# Reading the interface between a nanobody and a dynein light chain

The nanobody covers a mostly helical surface of the Trichuris dynein light chain, where charged and hydrophobic side chains lie beside an N-terminal loop. All structures and outcomes here are computed predictions, untested by experiment.

Target: MPQYANEHDVVALVFWVTNYKPTVELSEMDDEGQNLAIDLAIEALNKQMTERNVAAEIKRGFDNFYGGKWQCIVGREFSSHFDHEPNCFIYYFIGKYAILLWR

Starting nanobody: EVQLVESGGGLVQAGGSLRLSCAASGFTVSDYYMDWYRQAPGKQRVVVASILTVGITLYSNSVKGRFTISRDNAKNTVYLQMNSLKPEDTAVYYCAAASPGTSPDDADYWGQGTQVTVSS

Predicted complex (target, then binder):
């Protein structure tokens, strides 16, 4: 890896780590699904994906793992109204990013 | 142009192991969702293992704990290590690549398939 000793890069690294704290606000999902939702979001944000591509990565993971056609919204502030299947819902945050995932 | 070439299939006794390889050309495997599917005679093609662009791996319940998907980005190759094989694992195995944002079963590219036969 290229060496870069600028303090700006150290601050940016700490900022990314501290801004990716997961918080589950509401969940109708088992622990395995919650962990997958969090891991997909963190890994996609670590790759600096856009909000749309973060949502796409999470959806793809859930479509493959649980089947069906999952829906995902990633953003900072939004309102929603929808129905979901039992045990197929999570609303969570990774740092400042709000994530809504359902089937 | 774009190719996915599977290899490593064959005949194996129950309880044995096989390692499938999927060599890709024309695109970078780490930019795509990479899946292994299988199709048993008379049945629909189903996904058994996936590796997402972020590197997270996912498995169907029927193979979880026995199969491991991996990729080697330097070789642009995806693998499926299959351990503790059962006769029920007998199928043609396909490697598939999908762009981010596509649904399962809408893969952009498919390999030709490799036969895996597990004898009792």
């Amino acid at each position: 890896m290229p060496q870069y000793a600028n303090e700006h890069d150290v601050v940016a690294l700490v900022f990314w780590v501290t801004n990716y704290k997961p918080t589950v606000e509401l969940s109708e999902m088992d622990d395995e699904g919650q962990n997958l939702a969090i891991d997909l979001a963190i890994e996609a944000l670590n790759k600096q994906m856009t909000e749309r591509n973060v949502a796409a990565e999470i959806k793809r993971g859930f479509d493959n793992f649980y089947g069906g056609k999952w829906q995902c919204i990633v953003g900072r502030e939004f309102s929603s109204h929808f129905d979901h299947e039992p045990n197929c819902f999570i609303y969570y945050f990774i740092g400042k990013y709000a994530i809504l995932l359902w089937r | 142009e774009v190719q996915l070439v599977e290899s490593g299939g064959g005949l194996v006794q129950a309880g044995g192991s096989l390692r499938l390889s999927c060599a890709a050309s024309g695109f970078t495997v780490s930019d795509y969702y990479m899946d292994w599917y299988r199709q048993a005679p008379g049945k629909q093609r189903v996904v058994v293992a996936s590796i997402l662009t972020v590197g997270i791996t996912l498995y169907s319940n029927s193979v979880k704990g026995r199969f491991t998907i991996s990729r080697d980005n330097a070789k642009n190759t995806v693998y499926l290590q299959m351990n503790s094989l059962k006769p029920e694992d007998t199928a043609v195995y396909y490697c598939a690549a999908a762009s981010p944002g596509t649904s399962p079963d809408d893969a952009d590219y498919w390999g030709q398939g490799t036969q895996v036969t597990v004898s009792s």

Numbering runs sequentially along each chain, without an antibody scheme. Every mutation is in the binder, and each variant is built on and compared with the incumbent, the best design so far.

## CDR2 and CDR3 around target Arg60

Problem: Leu52 in CDR2 grazes target Leu40, Glu57, Arg60, Gly61 and Asn64. Does Leu52 to Lys cost any predicted binding?

Solution: Yes, a great deal. The variant has no reliable placement, perhaps because a charge is hard to accommodate in this partly hydrophobic spot.

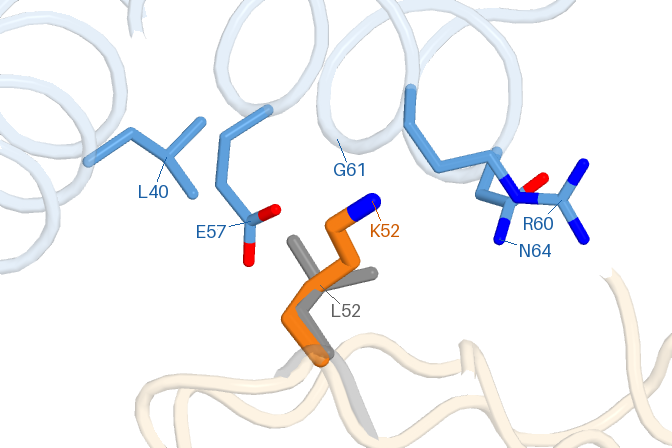
Leu52 (gray) to Lys (orange), overlaid on the earlier pose, with target Leu40, Glu57 and Arg60 (blue). These views use one predicted model apiece and draw its polar contacts as dashes; the discussion ignores those that don't recur across predictions.

Problem: Pro104 in CDR3 rests against target Asp63. Would you expect Pro104 to Leu to loosen the binder's hold?

Solution: No, the modelled hold tightens greatly, and this becomes the incumbent. Leucine lies against target Arg60 and Asn64, probably reaching surface that proline's compact ring cannot.

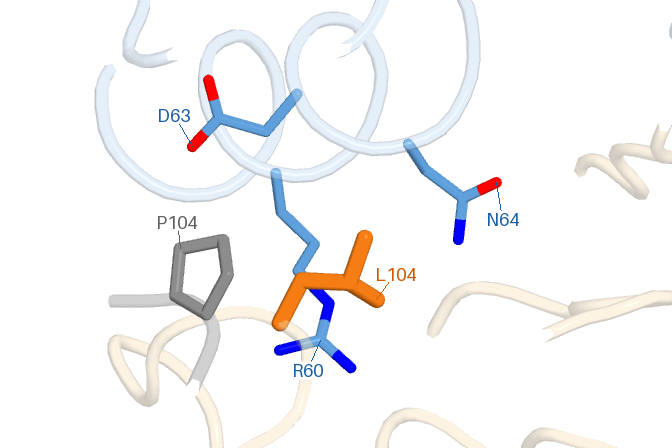
Pro104 to Leu, with target Arg60, Asp63 and Asn64.

## CDR2 along the helices and N-terminal loop

Problem: Leu52 brushes the target helices, while Tyr59 shares a backbone hydrogen bond with target Gln3. Is Leu52 to Ser with Tyr59 to Ser an upgrade?

Solution: No, it is a large predicted downgrade. The binder shifts, both serines make only glancing contact, and binder Thr53 and Val54 lose their backbone bonds to target Glu57. The larger side chains may help seat CDR2.

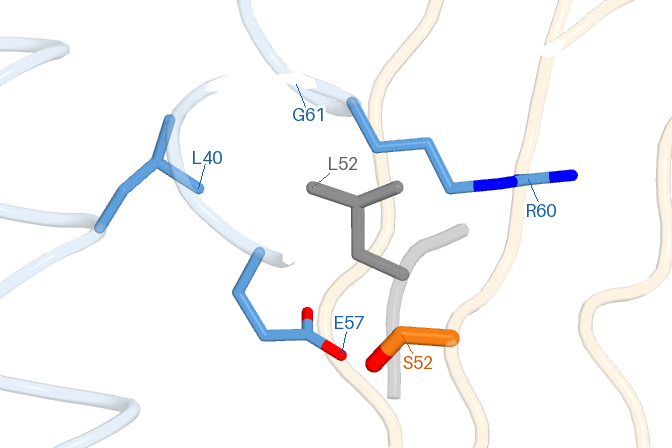
Leu52 to Ser, with target Leu40, Glu57, Arg60 and Gly61.

Problem: Ile51 has no steady target contact, and Thr57 pairs backbones with target Ala5. Does Ile51 to Pro with Thr57 to Ile cost any binding?

Solution: Yes, predicted binding falls sharply, and no convincing complex forms. Proline lacks an amide hydrogen and may distort the strand, though neither mutation is tested alone.

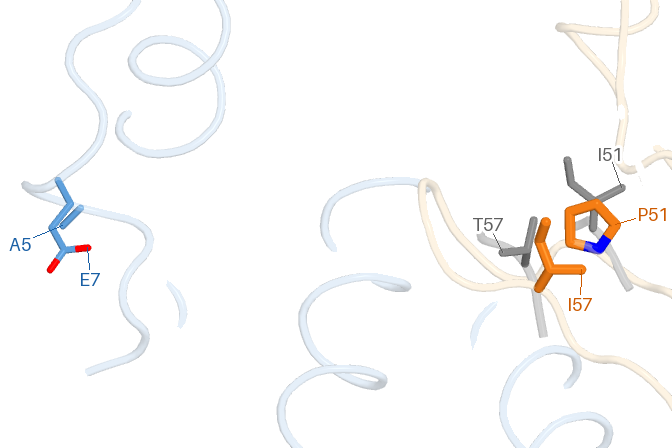
Ile51 to Pro and Thr57 to Ile, with target Ala5 and Glu7.

Problem: Thr53 hydrogen-bonds to target Lys47 and Glu57, and Ile56 nestles against target Asn6, Asp39 and Leu40. Would Thr53 to Asn with Ile56 to Leu loosen the hold?

Solution: Yes, the predicted hold is far looser and the pose uncertain. Both mutations remove branching next to the backbone, so shape may matter even when polarity is preserved.

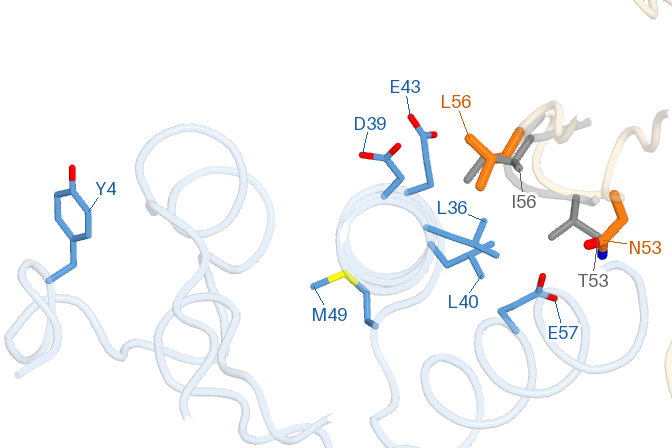
Thr53 to Asn and Ile56 to Leu, with target Asp39, Leu40 and Glu57.

## The CDRs along the helix bearing target Glu57 and Asn64

Problem: Thr102 makes a backbone hydrogen bond to target Arg60, and Leu104 leans on target Arg60 and Asn64. Is Thr102 to Trp with Leu104 to His an upgrade?

Solution: No, it is a computed downgrade. Tryptophan reaches target Arg52, but histidine only skims target Lys69, and binder Ser103 loses its bond to target Arg60. CDR3 seems to trade away its better foothold.

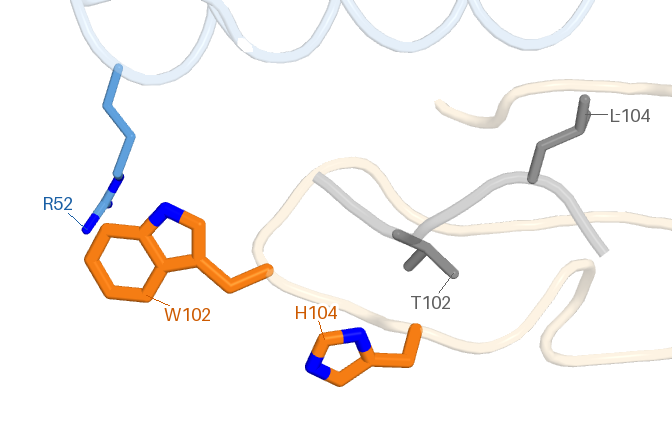
Thr102 to Trp and Leu104 to His, with target Arg52 and the old binder overlaid on the new pose.

Problem: Ser50 hydrogen-bonds to target Asn64, which Leu104 also touches. Does Ser50 to Gln with Leu104 to Glu cost any binding?

Solution: Yes, the predicted loss is large, leaving no dependable pose. Glutamine may crowd a short hydrogen bond, or glutamate may be repelled by target Asp63.

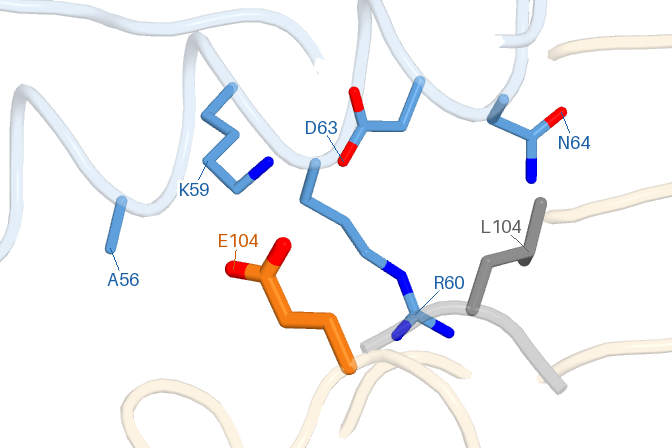
Leu104 to Glu, overlaid on the earlier pose, with target Arg60, Asp63 and Asn64.

Problem: Tyr33 in CDR1 hydrogen-bonds to target Glu57 and lies against target Arg60, while Thr57 pairs with target Ala5. Would you expect Tyr33 to Ile with Thr57 to Phe to loosen the hold?

Solution: Yes, the modelled hold loosens. Phenylalanine keeps the pairing and adds contact with target Ala5. Isoleucine still meets target Arg60, but target Glu57 loses bonds from binder positions 33, 53 and 54, which likely outweighs the gains.

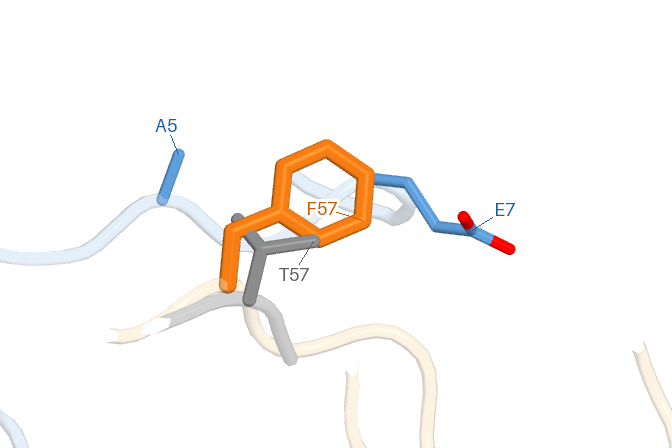
Thr57 to Phe, with target Ala5 and Glu7.

Problem: Ser50 and Thr53 hydrogen-bond to target Asn64 and Glu57, respectively. Is Ser50 to Tyr with Thr53 to Gln an upgrade over the incumbent?

Solution: No, predicted binding is far worse, and the binder cannot be placed reliably. Either larger side chain could push CDR2 off the helix.

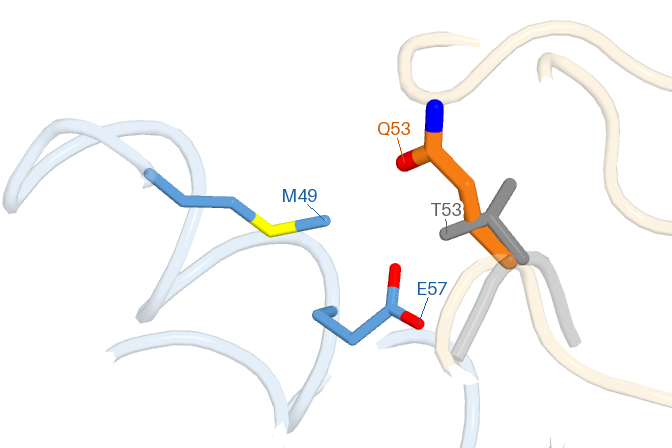
Thr53 to Gln, with target Met49 and Glu57.

Problem: Gly101 in CDR3 just reaches target Ala56. Does Gly101 to Met cost anything?

Solution: Yes, predicted binding drops. Methionine finds target Arg52, but binder Thr102 and Ser103 lose their backbone bonds to target Arg60. Glycine probably permits the loop shape those bonds need.

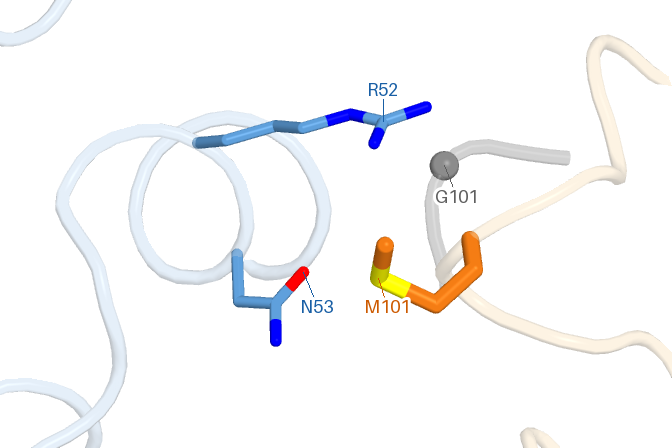
Gly101 to Met, with target Arg52 and Asn53 and the old binder overlaid on the new pose.

## The CDR2 tip and CDR3

Problem: Thr53 bonds to target Lys47 and Glu57, and Ile56 covers target Asn6, Asp39 and Leu40. Would Thr53 to Ser with Ile56 to Met loosen the hold?

Solution: Yes, the computed hold weakens. Serine keeps only the backbone bond to target Glu57, methionine misses target Asn6, and binder Leu58 leaves target Leu36 and Phe65. The more flexible replacements may brace CDR2 less well.

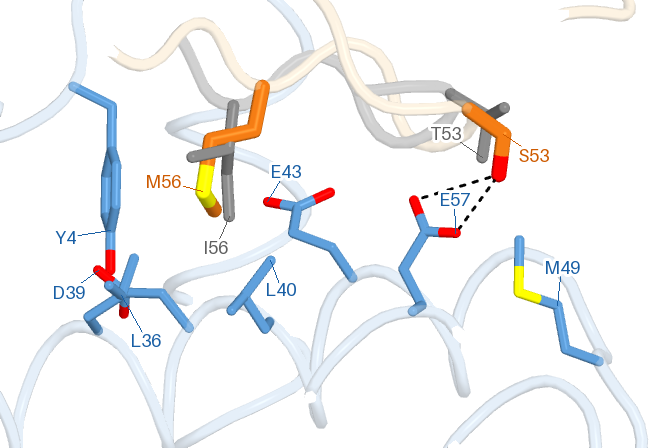
Thr53 to Ser and Ile56 to Met, with target Asp39, Leu40 and Glu57.

Problem: Ile56 sits on the patch around target Leu40, and Thr102 has a backbone bond to target Arg60. Is Ile56 to Gln with Thr102 to Gln an upgrade?

Solution: No, it is a steep predicted downgrade with no trustworthy pose. A polar amide plausibly suits target Leu40 poorly, although the CDR3 mutation may contribute.

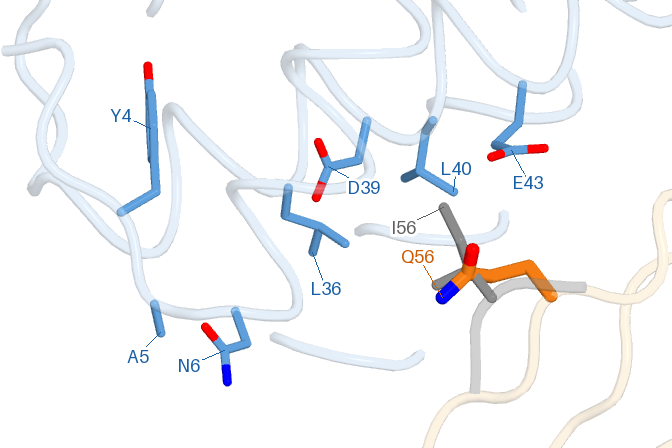
Ile56 to Gln, with target Asn6, Asp39 and Leu40.

Problem: Val54 tucks among target Glu43, Ala44 and Glu57, with a backbone bond to the last. Does Val54 to Leu cost any binding?

Solution: Yes, much of the predicted binding goes, along with any clear pose. That one added carbon does this suggests a tight niche between the helices.

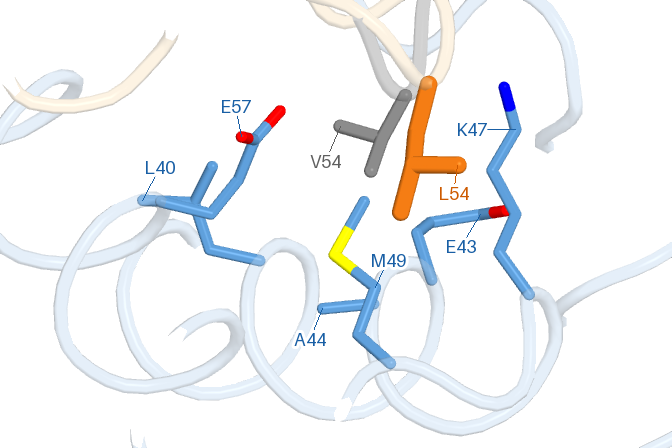
Val54 to Leu, overlaid on the earlier pose, with target Glu43, Ala44 and Glu57.

Problem: Gly55 grazes target Ala5 and Glu7, while Leu104 contacts target Arg60 and Asn64. Would you expect Gly55 to Arg with Leu104 to Trp to loosen the hold?

Solution: Yes, the modelled hold is far looser, with no settled placement. Arginine may strain the CDR2 turn, or tryptophan may be too bulky.

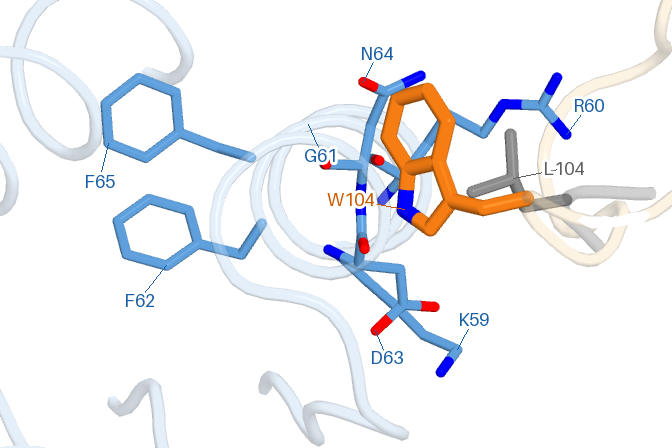
Leu104 to Trp, overlaid on the earlier pose, with target Arg60, Asp63 and Asn64.

Problem: Pro100 makes no lasting target contact, and Ser103 has a backbone bond to target Arg60. Is Pro100 to Leu with Ser103 to Thr an upgrade?

Solution: Yes, it is a predicted upgrade, and both mutations join the incumbent. Leucine settles against target Asn53, while threonine only brushes target Arg60. The added contact may explain the gain, but neither mutation is isolated.

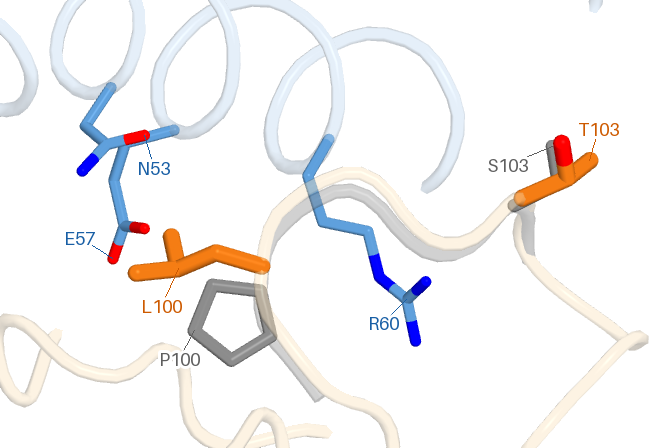
Pro100 to Leu and Ser103 to Thr, with target Asn53, Glu57 and Arg60.

Problem: Val54 touches target Ala44 and the acidic Glu43 and Glu57. Does Val54 to Lys cost any binding?

Solution: Yes, the computed loss is large and the pose unresolved. As with leucine, the niche seems too small, even for a complementary charge.

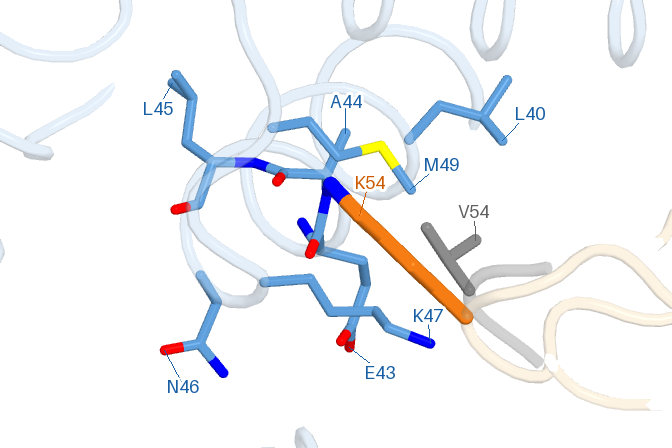
Val54 to Lys, overlaid on the earlier pose, with target Glu43, Ala44 and Lys47.

Problem: Gly101 skims target Ala56, and Leu104 rests on target Arg60 and Asn64. Would Gly101 to Ala with Leu104 to Ile loosen the hold?

Solution: Yes, the predicted hold loosens greatly. Alanine finds no steady partner, and isoleucine contacts target Arg60 and Asp63. These modest contact changes do not explain so large a loss.

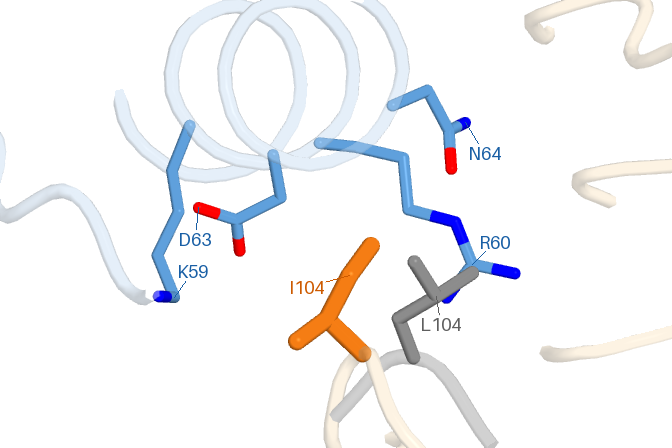
Leu104 to Ile, with target Arg60, Asp63 and Asn64.

Problem: Thr53 hydrogen-bonds to target Lys47 and Glu57, and Leu104 meets target Arg60 and Asn64. Is Thr53 to Val with Leu104 to Phe an upgrade?

Solution: Yes, predicted binding improves, and both mutations are kept. Valine retains the backbone bond to target Glu57 and meets target Met49, while phenylalanine spans target Arg60, Asp63 and Asn64. Added nonpolar contact at either site may repay the lost hydroxyl.

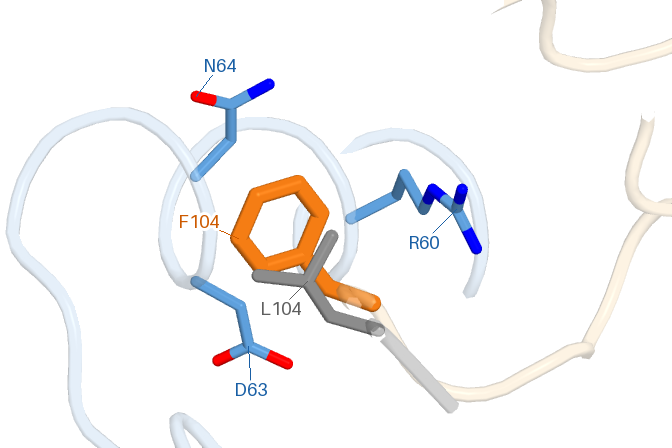
Leu104 to Phe, with target Arg60, Asp63 and Asn64.

## The whole interface

The best design carries Thr53 to Val, Pro100 to Leu, Ser103 to Thr and Pro104 to Phe. It is predicted to bind far better than the start, with a confidently modelled interface.

Final nanobody: EVQLVESGGGLVQAGGSLRLSCAASGFTVSDYYMDWYRQAPGKQRVVVASILVVGITLYSNSVKGRFTISRDNAKNTVYLQMNSLKPEDTAVYYCAAASLGTTFDDADYWGQGTQVTVSS

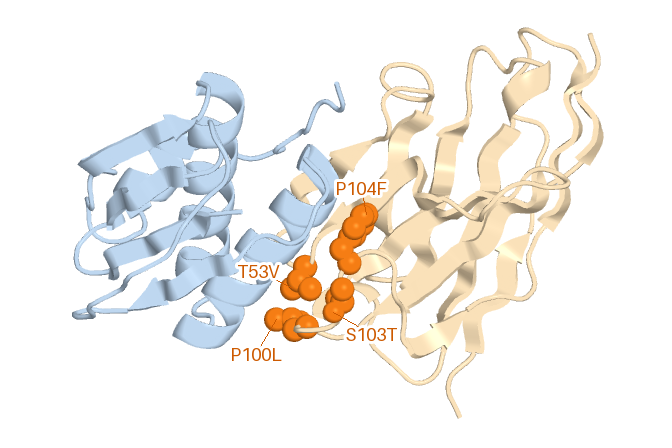
The final complex, with the target pale blue, the binder pale orange and side chains that differ from the start as orange spheres.

The predictions favor a binder centered on target Glu57, Arg60 and Asn64, which are met respectively by a hydrogen bond from binder Tyr33, a salt bridge from binder Asp35 and a hydrogen bond from the small binder Ser50.

In CDR2 they favor closely fitted hydrophobic side chains: leucine at 52 and 58, a small beta-branched residue at 53, valine at 54 and isoleucine at 56, with the backbone at 57 paired to target Ala5. In CDR3 they favor leucine or phenylalanine at 104, Leu100 together with Thr103, and glycine at 101, which appears to preserve the loop's backbone bonds to target Arg60.

The clearest things to avoid are lysine at binder position 52, longer side chains at 54 and methionine at 101. Paired mutations also caution, less decisively, against bulk at 50, proline at 51, replacing Gly55, and polar side chains at 56 or 104.